# An antibody Fv against a Pseudonocardia ANTAR protein

The starting design was an antibody Fv modelled against an ANTAR domain-containing protein from Pseudonocardia, with its loops gathered around a target helix and the turn that follows it. Every structure and binding outcome described here was predicted by a model, and none was measured.

Target: MAGTLVDLGPARENGAATDEDLRARVEQLESALRSRPVIEQAKGMLMQSQRCTEDAAFRLLIGISQAVNRKLRDIAAEIVDSLSAGQPIPEDAARALAAERAQAARRDGDGAPRR

Starting design: VH: DVQLQESGPSLVKPSQTLSLTCSVTGDSISIDSVSWIRKFPGNRLEYMGFVEDDGVTLYNPSLKSRISITRDTSKNQYYLDLNSVTTEDTATYYCANRPPYYWGQGTLVTVSA VL: DIVLTQSPATLSVTPGNSVSLSCRASQSIGDFLHWYQQKSHESPRLLIKYASTRHSGIPSRFSGSGSGTDFTLSINSVETEDFGMYFCQQQRGAPITFGGGTKLEIK

Numbering runs sequentially along each chain, not by an antibody scheme. Acidic heavy-chain residues faced a basic patch on the target: E52 lay against K71 and L72, while D53 and D54 formed salt bridges with K71 and R73, respectively. Heavy-chain L58 rested on target I62. Light-chain Y50 and Q91 hydrogen-bonded to the target's Q66–N69 stretch, and light-chain R92 paired with target E100.

## CDR-H3 and the far end of CDR-H2

The first mutant, heavy-chain R98I, replaced an arginine that hydrogen-bonded to target S65. It was predicted to impair binding. The model could not place it with confidence, perhaps because short, nonpolar isoleucine lacks arginine's reach toward this polar surface. The starting design remained the incumbent, the best design so far and the parent of the next mutant.

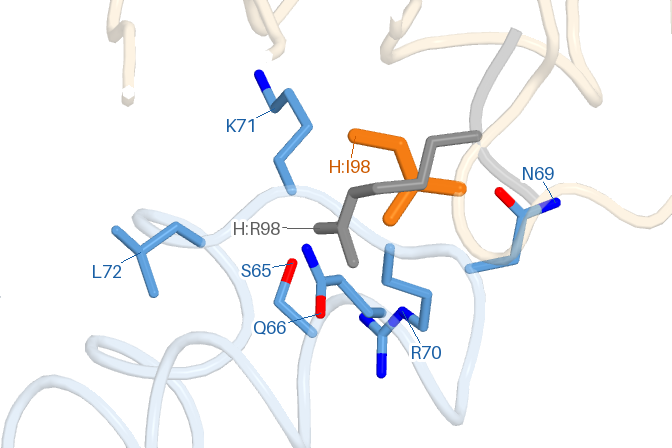
Heavy-chain R98I near target S65 and N69, with the old side chain gray, the new one orange and target residues blue. In every panel, a dashed line is a polar contact in that particular model; some don't hold up in repeat predictions, and the text doesn't count them.

Heavy-chain Y59W enlarged a residue that only grazed target D7. This mutant was more likely to bind, by the model, and became the incumbent. Tryptophan lay against target A2, G3 and T4, with a backbone hydrogen bond to A2. Catching the target's N-terminus may have helped in this setting, although chain ends are often unreliable footholds.

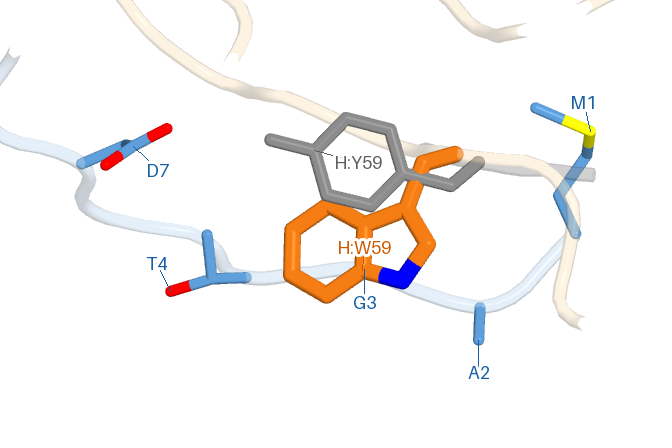
Heavy-chain Y59W beside target A2, G3, T4 and D7.

Heavy-chain L58F came with light-chain F32Y. The leucine had touched target G3, F58 and I62, and the light-chain phenylalanine target A67. The pair was predicted to improve binding and was kept. The new rings retained I62 and A67, respectively, while the pose shifted, bringing heavy-chain V56 onto target I39 and loosening the hold on the N-terminus. A better overall fit seems plausible, but neither substitution can take sole credit.

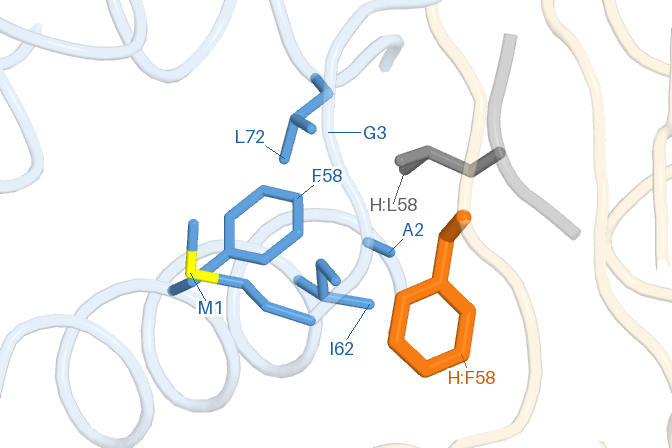
Heavy-chain L58F with target G3, F58, I62 and L72.

Heavy-chain P99G removed a ring resting on target N69, while light-chain H55E changed a residue without steady target contact. Predicted binding improved, and both were carried forward. Glycine only brushed N69, but neighboring heavy-chain R98 gave up target S65 and settled against N69, and heavy-chain F50 reached target I62. A more flexible loop may have allowed this, though the glutamate could also have contributed.

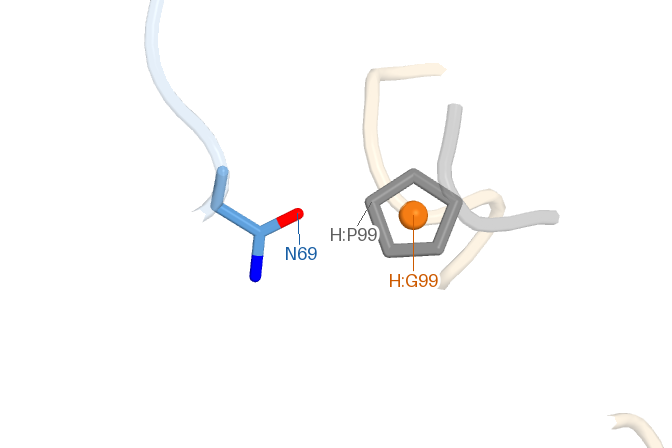
Heavy-chain P99G next to target N69.

## The acidic CDR-H2 loop and the light-chain contacts

Heavy-chain E52Q was combined with light-chain Y50R. The glutamate had lain against target K71 and bonded to the L72 backbone, and the tyrosine had hydrogen-bonded to target N69. By the model, this mutant was far less likely to bind. No reliable pose emerged. Removing an acid and adding a base probably suited this basic surface poorly.

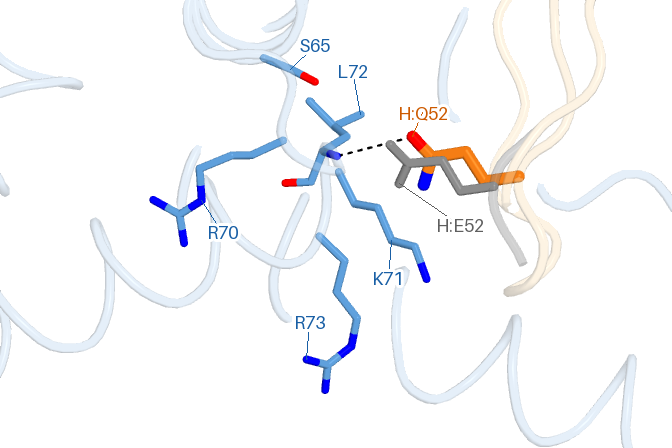
Heavy-chain E52Q near target K71, L72 and R73.

Next came heavy-chain D53N with light-chain R92K/I96V. On the target, the aspartate had paired with K71, the arginine had met the R95 backbone and A99, and the isoleucine had touched Q66. The combination was predicted to impair binding. Asparagine made only a hydrogen bond to K71 and valine scarcely reached Q66, losses that may have outweighed lysine's new bonds to target E100 and the A96 backbone.

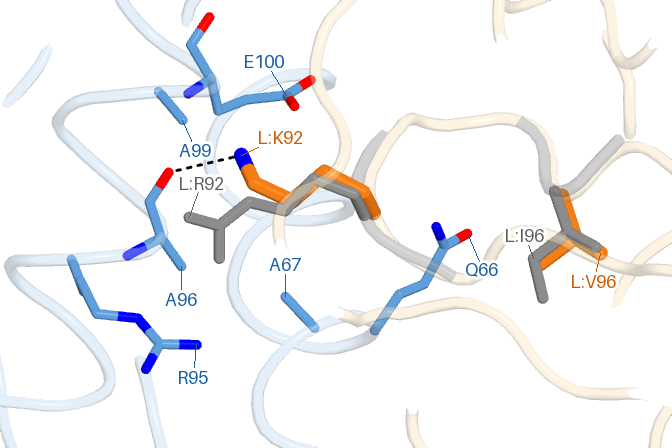
Light-chain R92K/I96V with target Q66, R95, A96, A99 and E100.

Heavy-chain D53E lengthened the partner of target K71, and light-chain Y50R replaced the tyrosine bonded to target N69. The model rated this mutant less likely to bind. Glutamate preserved the salt bridge, but arginine found no steady contact, and heavy-chain F50 left target I62. Losing the tyrosine's hydrogen bond is a plausible cause, though the longer acid may also have disturbed the fit.

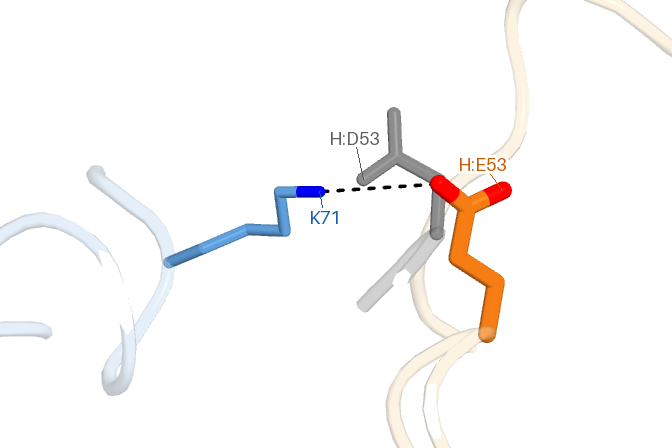
Heavy-chain D53E beside target K71.

In heavy-chain S33A/T57S/W59Y, the original serine had no steady contact, the threonine skimmed target T4, L5 and F58, and the tryptophan lay on target A2 and G3. Predicted binding was about unchanged, so the incumbent stayed. Positions 33 and 57 behaved much as before, and tyrosine only brushed A2 and G3, suggesting that the tryptophan's contacts mattered little in this background.

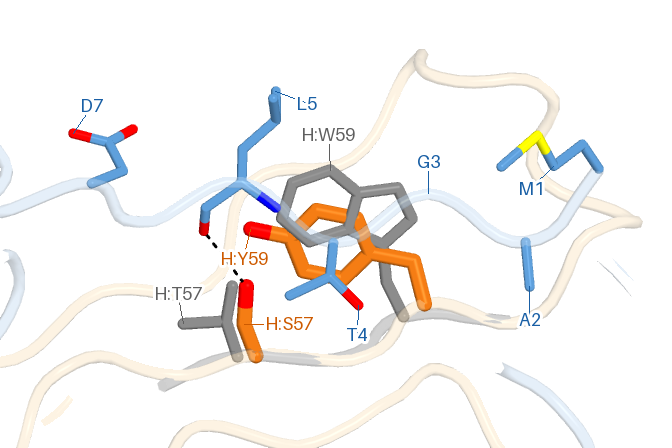
Heavy-chain T57S/W59Y along target A2, G3, T4 and L5.

Heavy-chain D54V was paired with light-chain G93N. The aspartate had hydrogen-bonded to target S35 and, through its backbone, to S31 and A32; the glycine backbone had bonded to target E100. Together they were predicted to impair binding severely. The model gave no dependable pose. Valine's side chain cannot hydrogen-bond, and asparagine may have crowded the glycine's space, so either could be responsible.

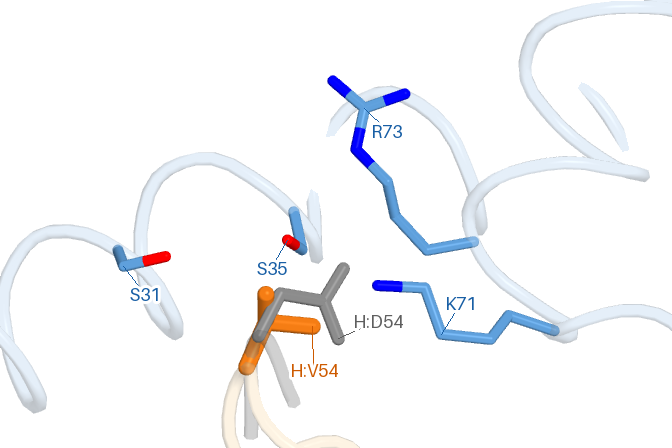
Heavy-chain D54V near target S31, S35, K71 and R73.

Light-chain R92E/A94N changed an arginine touching target R95 and A99 and an alanine touching target R59 and I62. The mutant was about as likely to bind, by the model, and was not adopted. Glutamate still lay against A99, while the asparagine's backbone bonded to target E100, Q103 and R107. Positive charge at position 92 therefore seemed dispensable, unless those new bonds masked a cost.

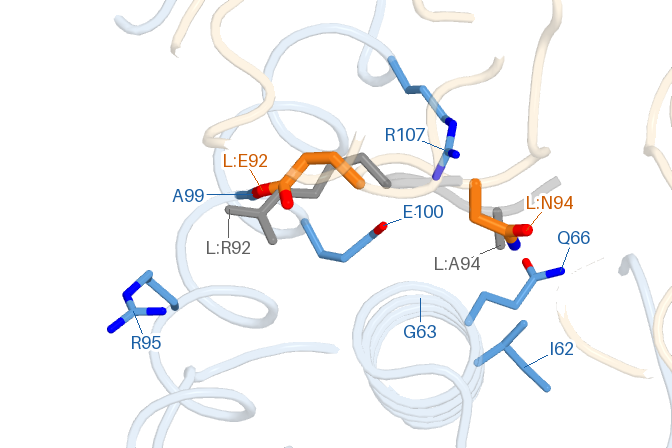
Light-chain R92E/A94N with target I62, R95, A99, E100 and R107.

Heavy-chain D32N/D53E/R98E altered residues surrounding target K71. D32 had rested against it, D53 had formed the salt bridge, and R98 had stretched along target N69 to K71, bonding to the R70 backbone. Predicted binding fell sharply. The complex could not be modelled confidently. Losing the arginine's contacts probably contributed, but the other substitutions may have shared the blame.

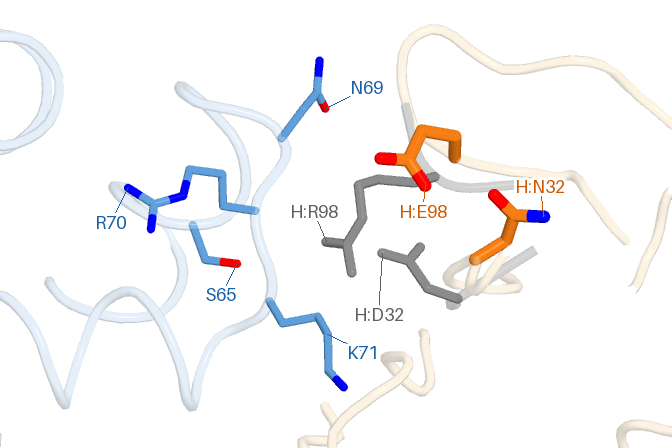
Heavy-chain D32N/R98E laid onto the incumbent's pose near target S65, N69, R70 and K71.

## Along the target helix and its turn

Heavy-chain T57V/F58L came with light-chain Y50R. The threonine had grazed target T4, L5 and F58, the phenylalanine had touched target A2 and I62, and the tyrosine had bonded to target N69. This mutant was less likely to bind, by the model. Valine and leucine gained contacts with the target's N-terminus, and leucine kept I62, but heavy-chain F50 and V56 lost hydrophobic contacts. The arginine sat close to target R95, where like charges probably repelled.

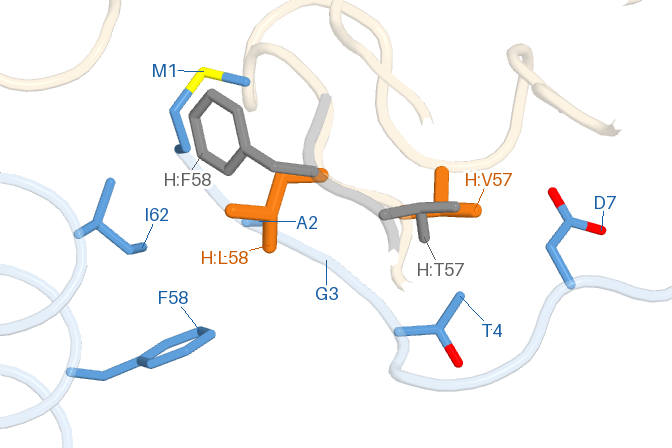
Heavy-chain T57V/F58L with target M1, G3, T4, D7, F58 and I62.

Light-chain P95L replaced a proline that only brushed target R59 and Q66. It was predicted to improve binding and joined the incumbent. Leucine itself hardly touched R59, so its own contacts did not explain the gain. Elsewhere, heavy-chain F50, T57 and R71 picked up target Q66, T4 and Q28, respectively, suggesting an indirect adjustment of the fit.

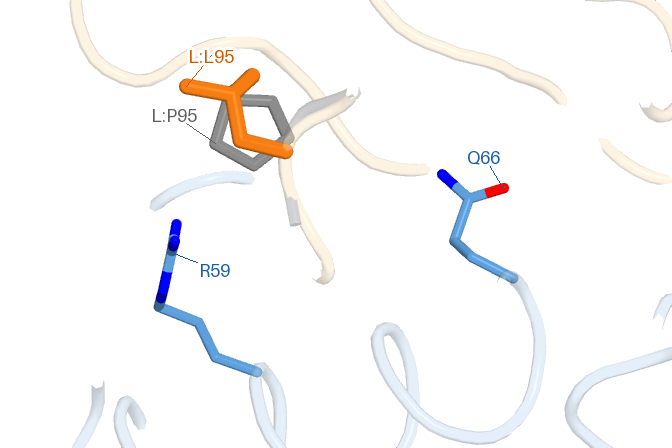
Light-chain P95L near target R59 and Q66.

Heavy-chain D53Q, made alone, replaced the acid paired with target K71. The model judged it less likely to bind. Glutamine made no steady contact, and new backbone bonds from heavy-chain D54 to target S31 and A32 apparently did not compensate. The lost salt bridge is the simplest explanation.

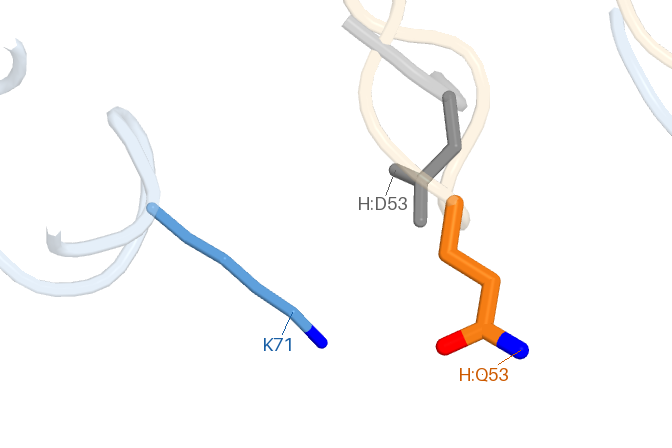
Heavy-chain D53Q beside target K71.

Heavy-chain F50Y/R98Q was joined by light-chain A94K. On the target, the phenylalanine had covered I62 and Q66, the arginine had followed N69 and R70, and the alanine had touched R59 and I62 while its backbone bonded to Q66 and E100. The predicted impairment was large. Without a trustworthy pose the cause stayed uncertain, but a buried hydroxyl, a missing arginine or a lysine beside target R59 could each have been costly.

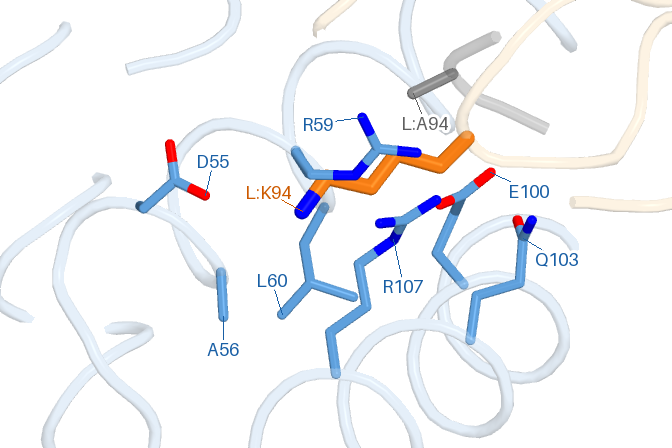
Light-chain A94K laid onto the incumbent's pose near target R59, E100, Q103 and R107.

## The first and third loops of each chain

Heavy-chain I29S/W59L came with light-chain G30Y. Of the old residues, only the tryptophan had steady contacts, with target A2, G3 and T4. The mutant was more likely to bind, by the model, and became the incumbent. Serine and leucine made no lasting contacts, whereas tyrosine lay against target R95 and A99. Heavy-chain D54 also settled against target S35 and K71, and heavy-chain Y101 bonded to target N69. Trading the N-terminus for a helical surface may have helped, though no substitution was tested separately.

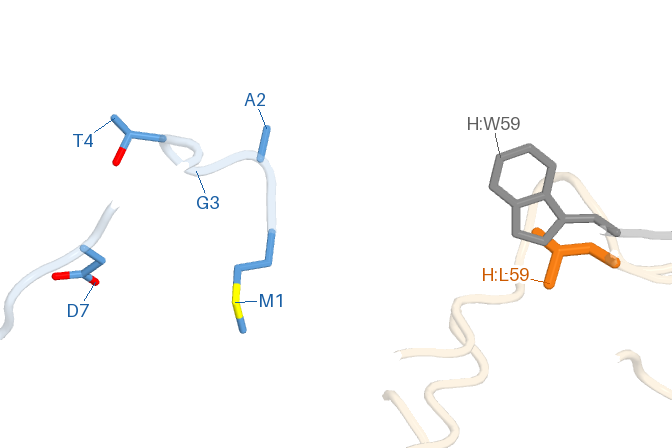
Heavy-chain W59L near target A2, G3 and T4.

Heavy-chain R98G removed the side chain that ran along target N69, R70 and K71 and bonded to the R70 backbone. It was predicted to impair binding. Glycine offered only a backbone bond to N69, and heavy-chain Y101 and light-chain Q91 both lost their bonds to that residue. The arginine seemed to support its neighbors' contacts as well as making its own.

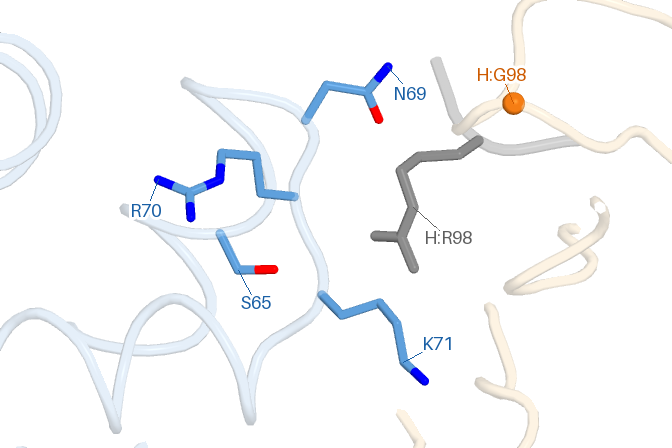
Heavy-chain R98G with target S65, N69, R70 and K71.

Heavy-chain D53P/T57A was combined with light-chain G93Y. The aspartate had paired with target K71, the threonine had no steady contact, and the glycine had skimmed target G63, Q66 and E100. By the model, binding became far less likely. Tyrosine reached target E100 and Q103 and alanine made only glancing contacts, while proline lost K71, as did heavy-chain D54 and R98. Disruption around that lysine probably outweighed the new packing, though the bulky tyrosine may itself have hurt.

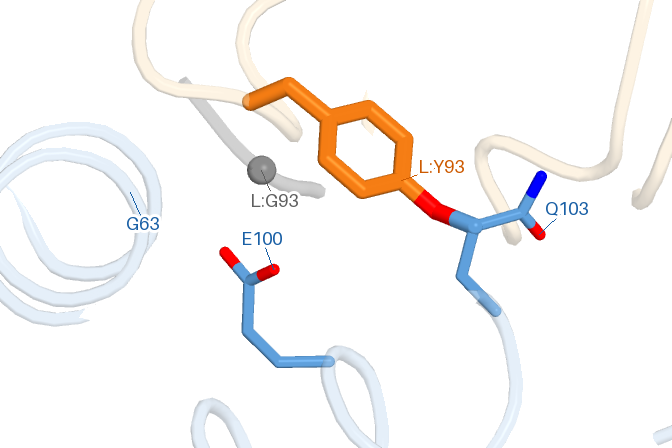
Light-chain G93Y near target G63, E100 and Q103.

## The whole interface

The best design carried heavy-chain I29S/L58F/Y59L/P99G and light-chain G30Y/F32Y/H55E/P95L. By the model, it was far more likely to bind than the starting design, and its interface was predicted with confidence.

Final design: VH: DVQLQESGPSLVKPSQTLSLTCSVTGDSSSIDSVSWIRKFPGNRLEYMGFVEDDGVTFLNPSLKSRISITRDTSKNQYYLDLNSVTTEDTATYYCANRGPYYWGQGTLVTVSA VL: DIVLTQSPATLSVTPGNSVSLSCRASQSIYDYLHWYQQKSHESPRLLIKYASTRESGIPSRFSGSGSGTDFTLSINSVETEDFGMYFCQQQRGALITFGGGTKLEIK

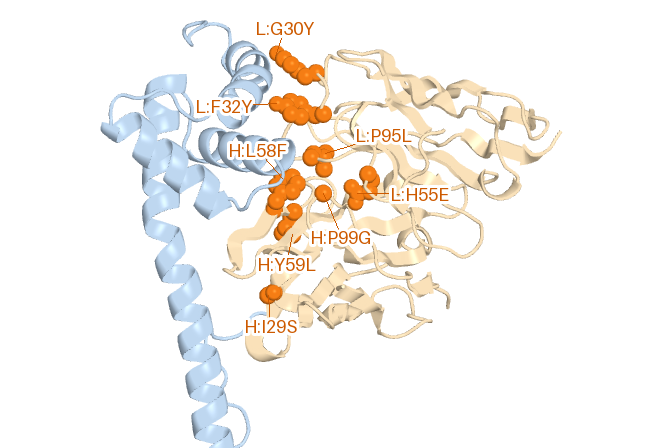
The final complex, with the target pale blue, the binder pale orange and side chains that differ from the start as orange spheres.

The predictions favored a binder that surrounded the target's N69–K71 turn with polar side chains. The clearest cases, supported by single substitutions, were an acid at heavy-chain 53 to pair with target K71 and an arginine at heavy-chain 98 to lie along the turn. Heavy-chain E52 and D54 and light-chain Y50 and Q91 completed the hydrogen-bond network, although their individual worth was not isolated.

Around that center, the favored design put aromatic rings on helices: heavy-chain F50 and F58 on target I62, light-chain Y32 on target A67 and A96, and light-chain Y30 on target R95 and A99. Leucine was preferred over proline at light-chain 95 despite making little contact. A hold on the target's N-terminus and a positive charge at light-chain 92 both appeared optional.

The predictions argued against neutralizing the CDR-H2 acids or replacing heavy-chain R98. Arginine at light-chain 50, near target R95, and larger residues in place of light-chain G93 also looked best avoided, with the caution that both were tried only alongside other substitutions.